Scientist: The target is a DUF3168 domain-containing protein, with this sequence: MIEAKINDTLKTLCDGRISPLVAEQGTQKPYICYTKVSEVYGDVMSGQSYVTYCFQIDVYAKTLFDAETISKQAYEALKPLKPFNVSNHHDYESDTGLYRATLEFFLLN

The minibinder starts as: MSFEKEFEIEVGGKVYDIRLERRDGYWRLDVKVRKPDEPRKARRRVDRLPREVLDEVRRAVRRLQREL

Modelled complex:
């Protein structure tokens, strides 16, 4: 499953504090959440099937520097999966009181 | 035990149809989008999820976790 590949790829970061969608209450900082936003199935004229996935990776940290640094590390770790249409941005999430660095990308499988 | 919740979020002149599932011990998210005056059958896949929508989804998940 593609989610397991994302988790395995990222588990060397943040002491393994990698969660789908949301982290558990009390999770120590920094941590990473990953979200599969979409998956679209397709067929080529040869009859083979493929899937396009859209993911968002959110790095939460007490400082912007840590969030961006870890987000860059996540991007480097993801490169073997050959992500495309990659973008990043950052902001502050008032609900958690943390800086958030977001990495968005697509994967073809 | 599997569990499912659906709701809508209107952001930026679009309506996002959110489906949350609790499956195999994990949350799964499915999102479709439409214009407010379009029927649900006109929903399309989402290429990127607006931050406001994801934040609302995460707030909903956190509330549900407290109730479970």
């Amino acid at each position: 499953m593609i989610e397991a590949k994302i988790n395995d790829t990222l588990k060397t970061l943040c002491d393994g504090r990698i969660s789908p969608l949301v982290a558990e209450q009390g999770t120590q900082k920094p941590y990473i959440c990953y979200t599969k936003v979409s998956e679209v199935y397709g067929d080529v004229m040869s009859g083979q099937s493929y899937v396009t996935y859209c993911f968002q990776i959110d790095v939460y940290a007490k400082t912007l520097f840590d969030a961006e640094t870890i987000s860059k590390q996540a991007y480097e770790a993801l490169k073997p999966l050959k992500p495309f249409n990659v973008s990043n941005h950052h902001d502050y999430e008032s609900d958690t009181g943390l800086y958030r660095a977001t990495l968005e990308f697509f994967l073809l499988n | 035990m599997s569990f499912e919740k659906e709701f809508e979020i209107e952001v930026g002149g679009k309506v996002y149809d959110i489906r949350l599932e609790r499956r195999d011990g994990y949350w799964r998210l499915d999102v479709k989008v439409r214009k407010p005056d379009e029927p649900r059958k006109a929903r399309r896949r989402v290429d990127r999820l607006p931050r406001e929508v994801l934040d609302e989804v995460r707030r909903a998940v956190r509330r549900l976790q407290r109730e479970l």

Colleague: Every structure and effect on binding here is a computed prediction, presumably a reasonable guess, but never a measurement.

Scientist: What happens with arginine 58 to asparagine and arginine 62 to asparagine in the binder?

Colleague: The variant ranks lower than the starting design. In that design's helix, Arg58 hydrogen-bonds to the target's Thr35, Tyr60 and Leu21 backbone and forms a salt bridge with its Asp58, while Arg62 pairs with target Glu93. Short, neutral asparagines may not sustain that network, but the variant has no reliable pose to inspect.

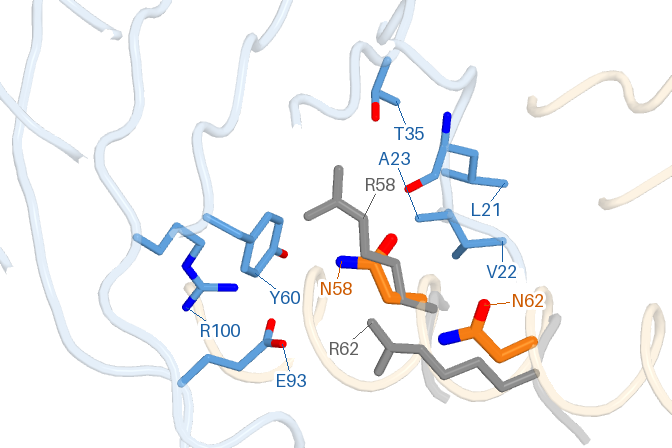
Arginine 58 to asparagine and arginine 62 to asparagine, overlaid on the starting pose near target Tyr60 and Glu93, with old side chains gray, new ones orange and target residues blue. In every panel, a dashed line is a polar contact in that particular model; the text counts only contacts that most of the models share.

Scientist: And arginine 48 to glutamine, arginine 58 to valine and arginine 59 to serine?

Colleague: Predicted binding is essentially unchanged, so the starting design stays. Gln48, in a binder loop, loses the salt bridge to target Glu104 but still meets Phe106. Val58 keeps only the contact with target Val22, and Ser59 gives up a salt bridge to target Asp95. Arg58 thus seems dispensable, perhaps because nearby target Arg100 repels it and offsets its bonds.

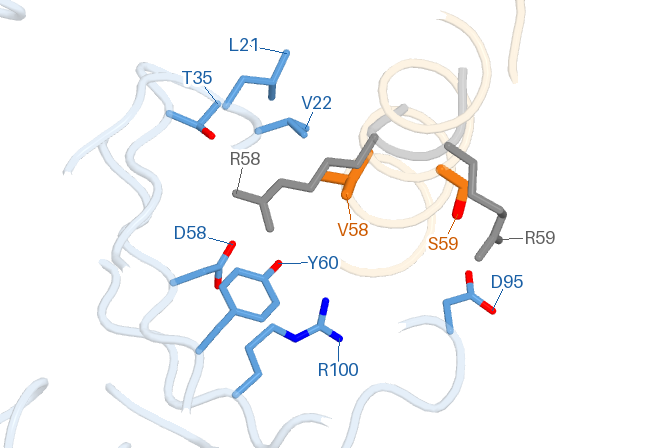
Arginine 58 to valine and arginine 59 to serine, near target Val22, Asp58, Asp95 and Arg100.

Scientist: What about arginine 48 to phenylalanine with arginine 66 to histidine?

Colleague: It ranks level with the starting design and is not kept. Phe48 lies against target Cys54, Gln56 and Glu104 through Phe106, so broader packing may make up for the lost polar bonds. Either residue at binder position 66 only grazes target Gln25.

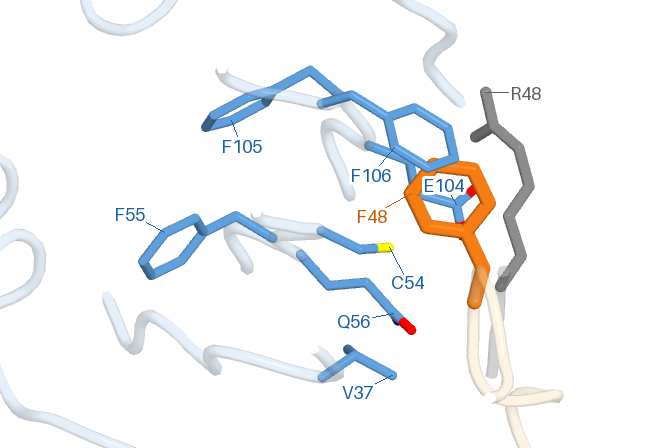
Arginine 48 to phenylalanine, beside target Cys54, Gln56, Glu104 and Phe106.

Scientist: How do leucine 54 to methionine and arginine 58 to glutamine fare?

Colleague: This variant scores far above the starting design and becomes the current lead. In the helix, flexible Met54 settles against target Thr35 and Gln56, which leucine only brushed. Gln58 hydrogen-bonds to the target's Asp58, Tyr60 and Leu21 backbone, plausibly doing much of arginine's job without a positive charge beside target Arg100. Binder Arg62 also gains a hydrogen bond to target Tyr60. This variant alone cannot apportion the credit.

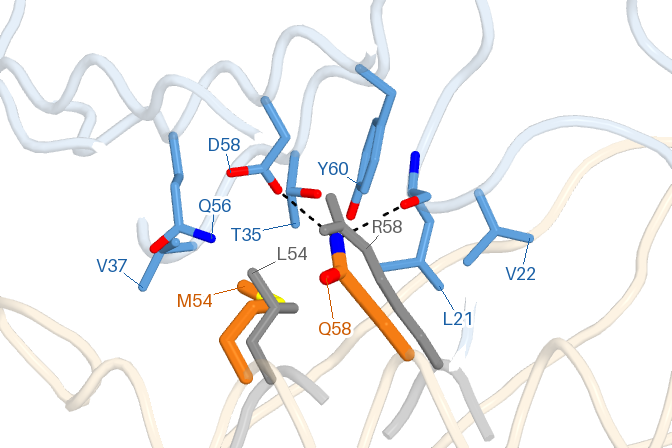
Leucine 54 to methionine and arginine 58 to glutamine, among target Leu21, Thr35, Gln56, Asp58 and Tyr60.

Scientist: From there, what of aspartate 47 to tyrosine, glutamine 58 to tyrosine and valine 61 to phenylalanine?

Colleague: Predicted binding is greatly reduced, and no dependable pose emerges. In the current lead, Asp47 makes a backbone hydrogen bond to target Ser38, while Gln58 and Val61 sit against the target's loop at Val22. Three aromatic rings may be too bulky for such close quarters.

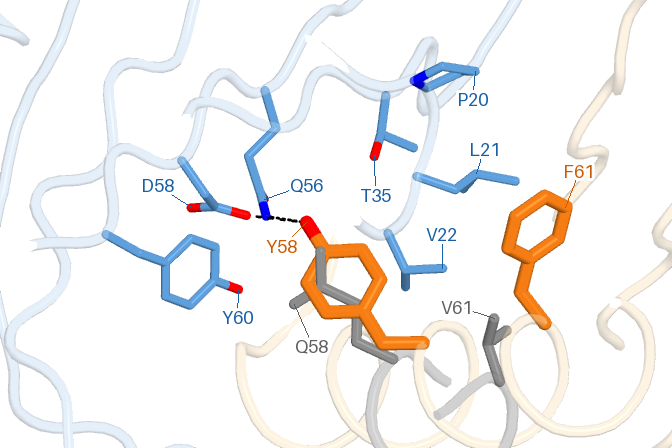
Glutamine 58 to tyrosine and valine 61 to phenylalanine, near target Leu21, Val22, Asp58 and Tyr60.

Scientist: And arginine 22 to tyrosine with methionine 54 to phenylalanine?

Colleague: That ranks far lower than the current lead. Position 22, on a binder strand, loses its salt bridge to target Glu24. Phe54 retains methionine's contacts and reaches target Asp58, but binder Gln58 loses its hydrogen bond to that residue. The ring may intrude on the polar network, though either replacement could be responsible.

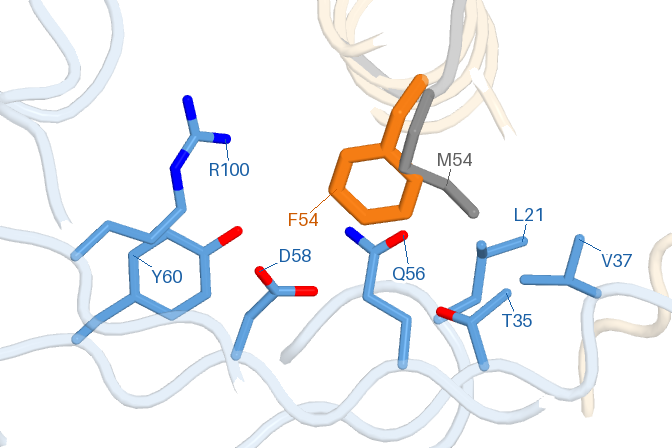
Methionine 54 to phenylalanine, beside target Thr35, Gln56 and Asp58.

Scientist: What does lysine 14 to tyrosine do alongside methionine 54 to leucine?

Colleague: The ranking hardly moves, and the current lead stands. Binder position 14 has no lasting contact with the target, and Leu54 now meets target Thr35 and Gln56 as methionine does. Since leucine serves about equally well, the earlier gain probably comes mostly from Gln58.

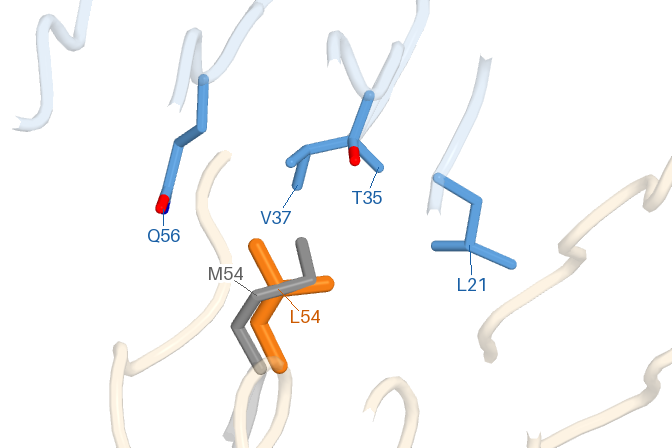
Methionine 54 to leucine, beside target Thr35 and Gln56.

Scientist: How about valine 46 to tyrosine, aspartate 47 to serine and arginine 48 to tryptophan?

Colleague: Predicted binding stays about the same, so these loop replacements are not carried forward. Tyr46 rests on target Val37 and Ser38, and Ser47 preserves the backbone bond to Ser38. Trp48 trades the salt bridge for a broad surface including target Val37, Cys54 and Phe106. This patch apparently has room for rings, without a net reward.

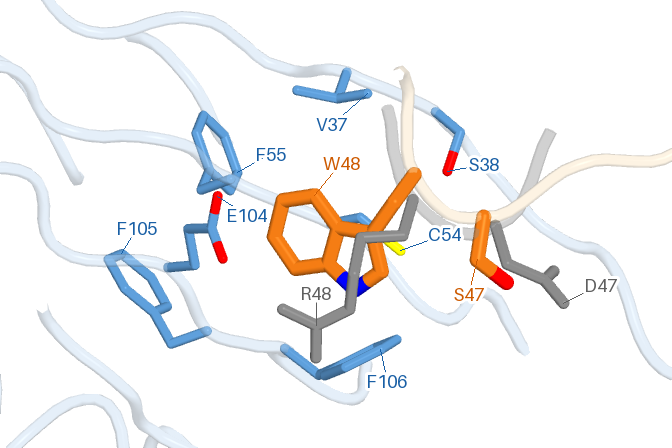
Aspartate 47 to serine and arginine 48 to tryptophan, near target Ser38, Cys54, Glu104 and Phe106.

Scientist: And aspartate 47 to arginine, arginine 48 to leucine and glutamine 65 to arginine?

Colleague: The variant scores far below the current lead. Arg47 loses the backbone bond to target Ser38, and Leu48 holds only target Phe106. In the helix, Arg65 gains a salt bridge to target Glu24, but binder Arg22 loses its own, suggesting that they compete. Binder Arg62 also parts from target Tyr60 and Asp95, so the cost may be spread widely.

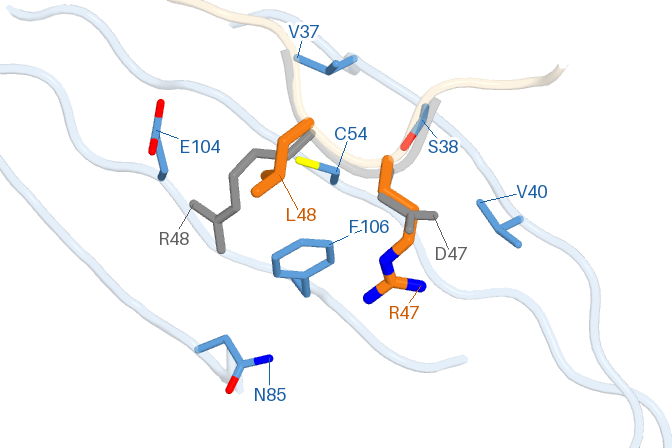
Aspartate 47 to arginine and arginine 48 to leucine, near target Ser38, Glu104 and Phe106.

Scientist: What comes of leucine 20 to phenylalanine, arginine 22 to histidine and arginine 66 to lysine?

Colleague: It ranks lower than the current lead. Binder positions 20 and 66 have only glancing contacts to begin with. The clearest loss is the salt bridge to target Glu24, which the shorter, mostly neutral His22 does not make, and that is the likeliest cause.

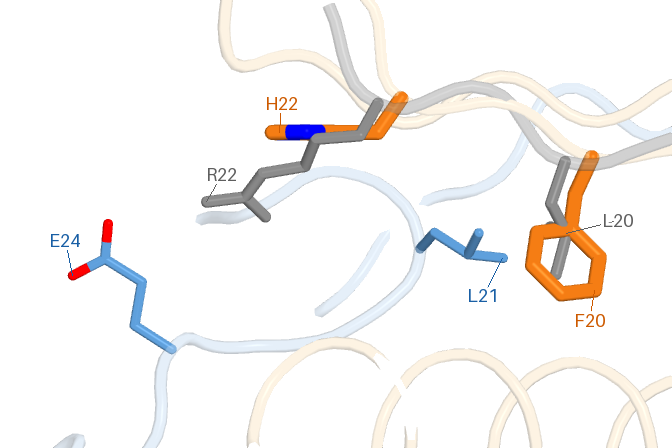
Leucine 20 to phenylalanine and arginine 22 to histidine, near target Leu21 and Glu24.

Scientist: And leucine 20 to tyrosine with valine 61 to isoleucine?

Colleague: It scores on a par with the current lead, which stays. Tyr20 makes no persistent target contact, and Ile61 covers target Leu21 and Val22 as valine does. A ring at binder position 20 appears tolerable, which strengthens the suspicion against His22.

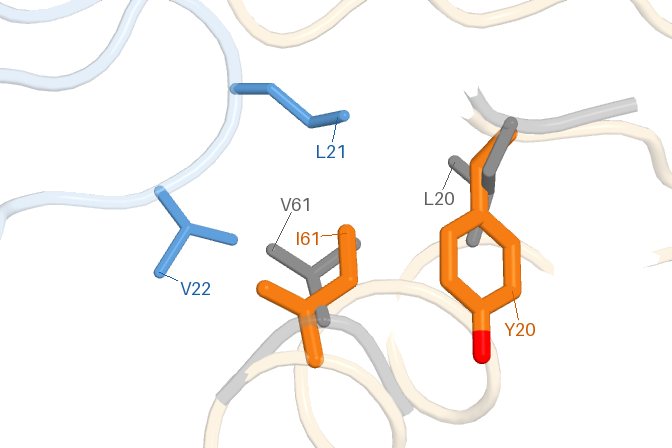
Leucine 20 to tyrosine and valine 61 to isoleucine, near target Leu21 and Val22.

Scientist: What about valine 46 to alanine, aspartate 47 to valine and valine 61 to alanine?

Colleague: Predicted binding is improved, and this becomes the current lead. Ala46 makes little contact, but Val47 keeps the backbone bond to target Ser38 and adds nonpolar contact with Phe106. Ala61 still touches target Leu21 and Val22, while binder Trp27 gains contact with target Pro20 and Val22, and binder Val57 with Leu21. The smaller side chain may let that target loop nestle closer, though no replacement is tested alone.

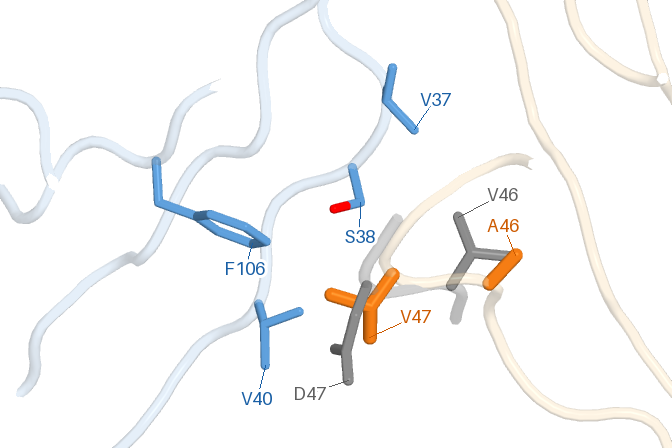
Valine 46 to alanine and aspartate 47 to valine, near target Val37, Ser38 and Phe106.

Scientist: On that design, how do arginine 48 to tyrosine, arginine 62 to asparagine and arginine 66 to lysine do?

Colleague: They rank far lower. Arg62 spans target Val22, Tyr60 and Thr96 and forms salt bridges with Glu93 and Asp95, whereas Asn62 only skims the target. Tyr48 loses the salt bridge to target Glu104 and the contact with Phe106, and Lys66 slips away from target Gln25. Other rings are tolerated at binder position 48, so I mainly suspect Asn62.

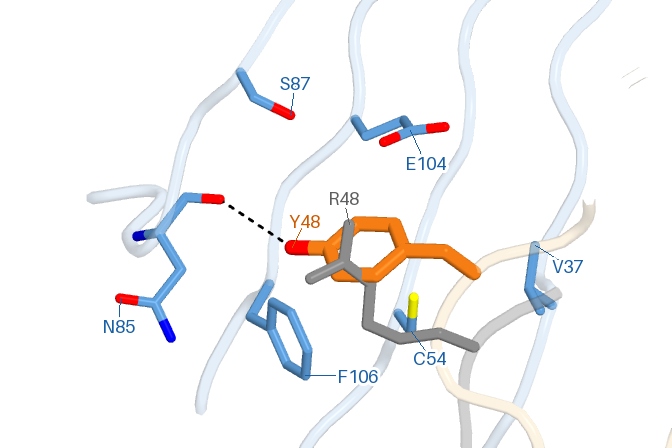
Arginine 48 to tyrosine, near target Glu104 and Phe106.

Scientist: And glutamine 58 to arginine with alanine 61 to valine?

Colleague: Restoring those starting residues sharply reduces predicted binding. Arg58 pairs with target Asp58, but lacks the bond to the Leu21 backbone and again sits near target Arg100. Binder Arg51 loses its own salt bridge to target Asp58, as if displaced. With Val61 back, binder Trp27 also loses target Pro20 and Val22, so both replacements may contribute.

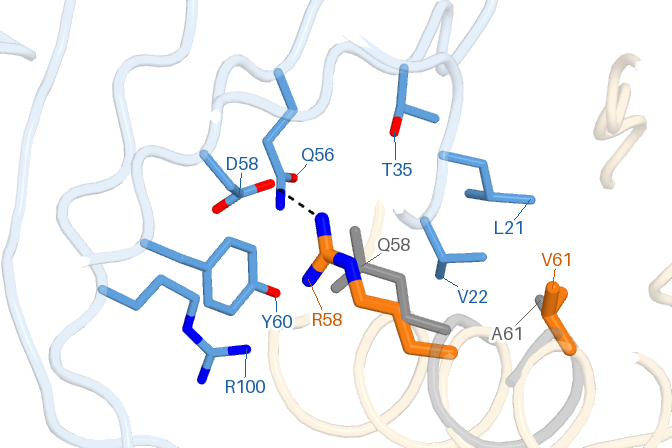
Glutamine 58 to arginine and alanine 61 to valine, near target Leu21, Val22, Asp58 and Arg100.

Scientist: What happens with tryptophan 27 to leucine, arginine 45 to threonine and arginine 62 to leucine?

Colleague: The variant falls far below the current lead, with no trustworthy pose. Arg45 is peripheral, but Trp27, on a binder strand, covers target Pro20 through Val22. Leucine offers less surface there and cannot supply Arg62's salt bridges, so two anchors probably weaken together.

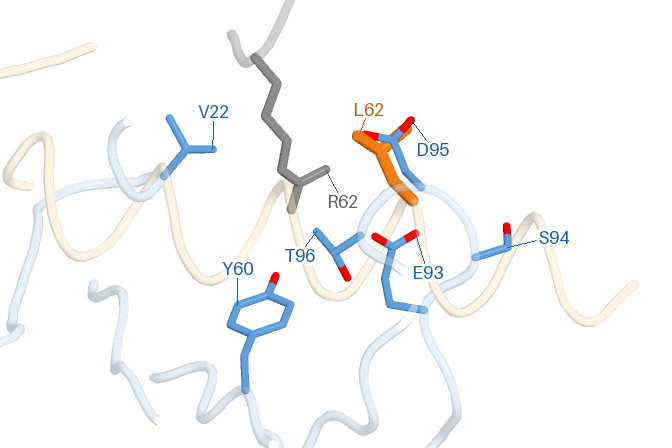
Arginine 62 to leucine, overlaid on the current lead's pose near target Tyr60, Glu93 and Asp95.

Scientist: And lysine 14 to tyrosine with lysine 35 to arginine?

Colleague: Predicted binding is about unchanged, and the current lead remains. Neither binder position engages the target steadily, before or after, which fits the result.

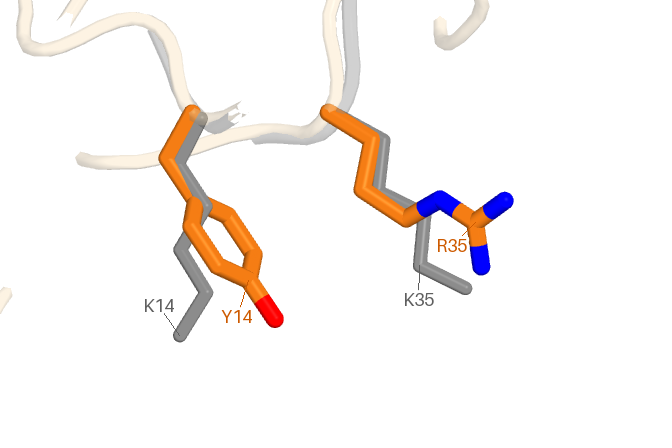
Lysine 14 to tyrosine and lysine 35 to arginine, with no target residue close enough to draw.

Scientist: What of arginine 22 to tryptophan, arginine 48 to histidine and arginine 62 to leucine?

Colleague: It ranks far lower than the current lead. Trp22 loses target Glu24, His48 holds target Glu104 by a hydrogen bond instead of a salt bridge, and Leu62 retains only target Val22. Removing three positive charges that face acidic residues plausibly explains the drop.

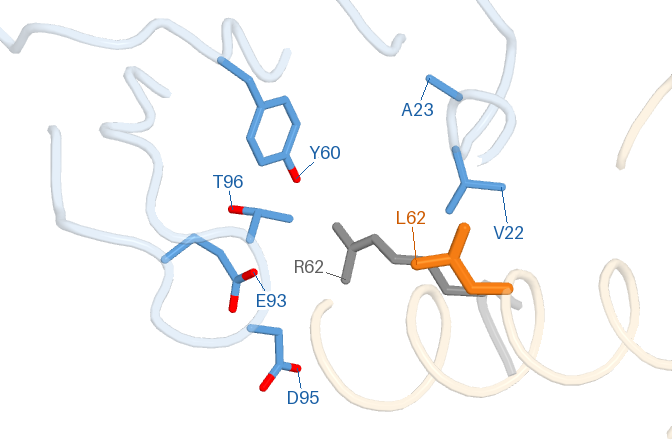
Arginine 62 to leucine, near target Val22, Tyr60, Glu93 and Asp95.

Scientist: And leucine 49 to arginine, arginine 51 to tyrosine and glutamine 58 to glutamate?

Colleague: Predicted binding is much reduced, and the pose is too uncertain to read. In the current lead, Leu49 lies against target Val37, Arg51 bonds to target Asp58 and Thr102, and Gln58 also bonds to target Asp58. The variant may bring a charge onto a nonpolar contact, remove that aspartate's positive partner and set a negative charge beside it.

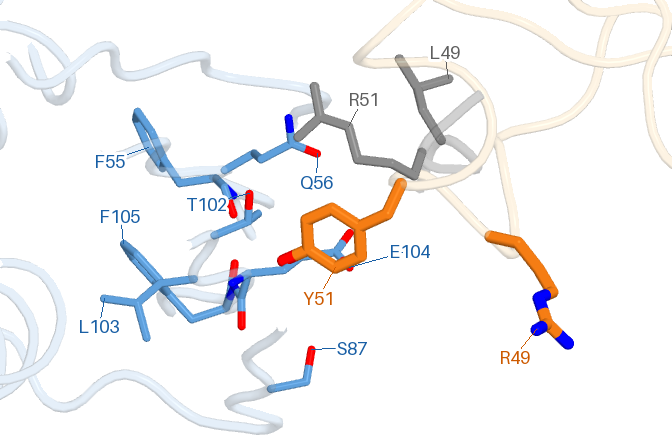
Leucine 49 to arginine and arginine 51 to tyrosine, overlaid on the current lead's pose near target Gln56, Thr102 and Glu104.

Scientist: Which design comes out best overall?

Colleague: The one carrying Ala46, Val47, Met54, Gln58 and Ala61. It ranks far higher than the starting design, with a confidently predicted interface: MSFEKEFEIEVGGKVYDIRLERRDGYWRLDVKVRKPDEPRKARRRAVRLPREVMDEVQRAARRLQREL

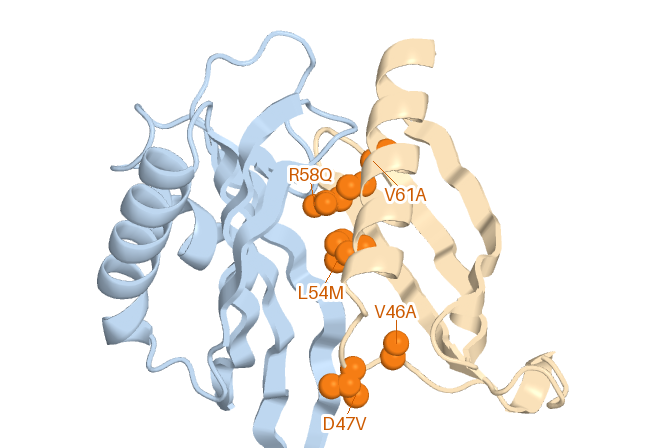
The whole final complex, with the target pale blue, the binder pale orange and side chains that differ from the start as orange spheres.

Scientist: So what does this target want from a binder?

Colleague: The predictions favor neutral, hydrogen-bonding glutamine at binder position 58, between the target's Leu21 backbone and Asp58. They favor arginines at 22 and 62, facing target Glu24 and the Glu93 and Asp95 pair. Every variant replacing either ranks lower, though always with other replacements present. Arg51 opposite target Asp58 also seems worth keeping.

The favored nonpolar contacts are Trp27 and a small residue at 61 around target Leu21 and Val22, methionine or leucine at 54, Leu49 against target Val37, and Val47 beside target Phe106 with its backbone bonded to Ser38. Binder position 48 is more permissive, accepting arginine, glutamine, phenylalanine or tryptophan.

With the same caution about combined replacements, the predictions argue against a charge of either sign at binder position 58, aromatic rings at 54, 58 or 61, and extra arginines that compete for an acidic target residue already paired.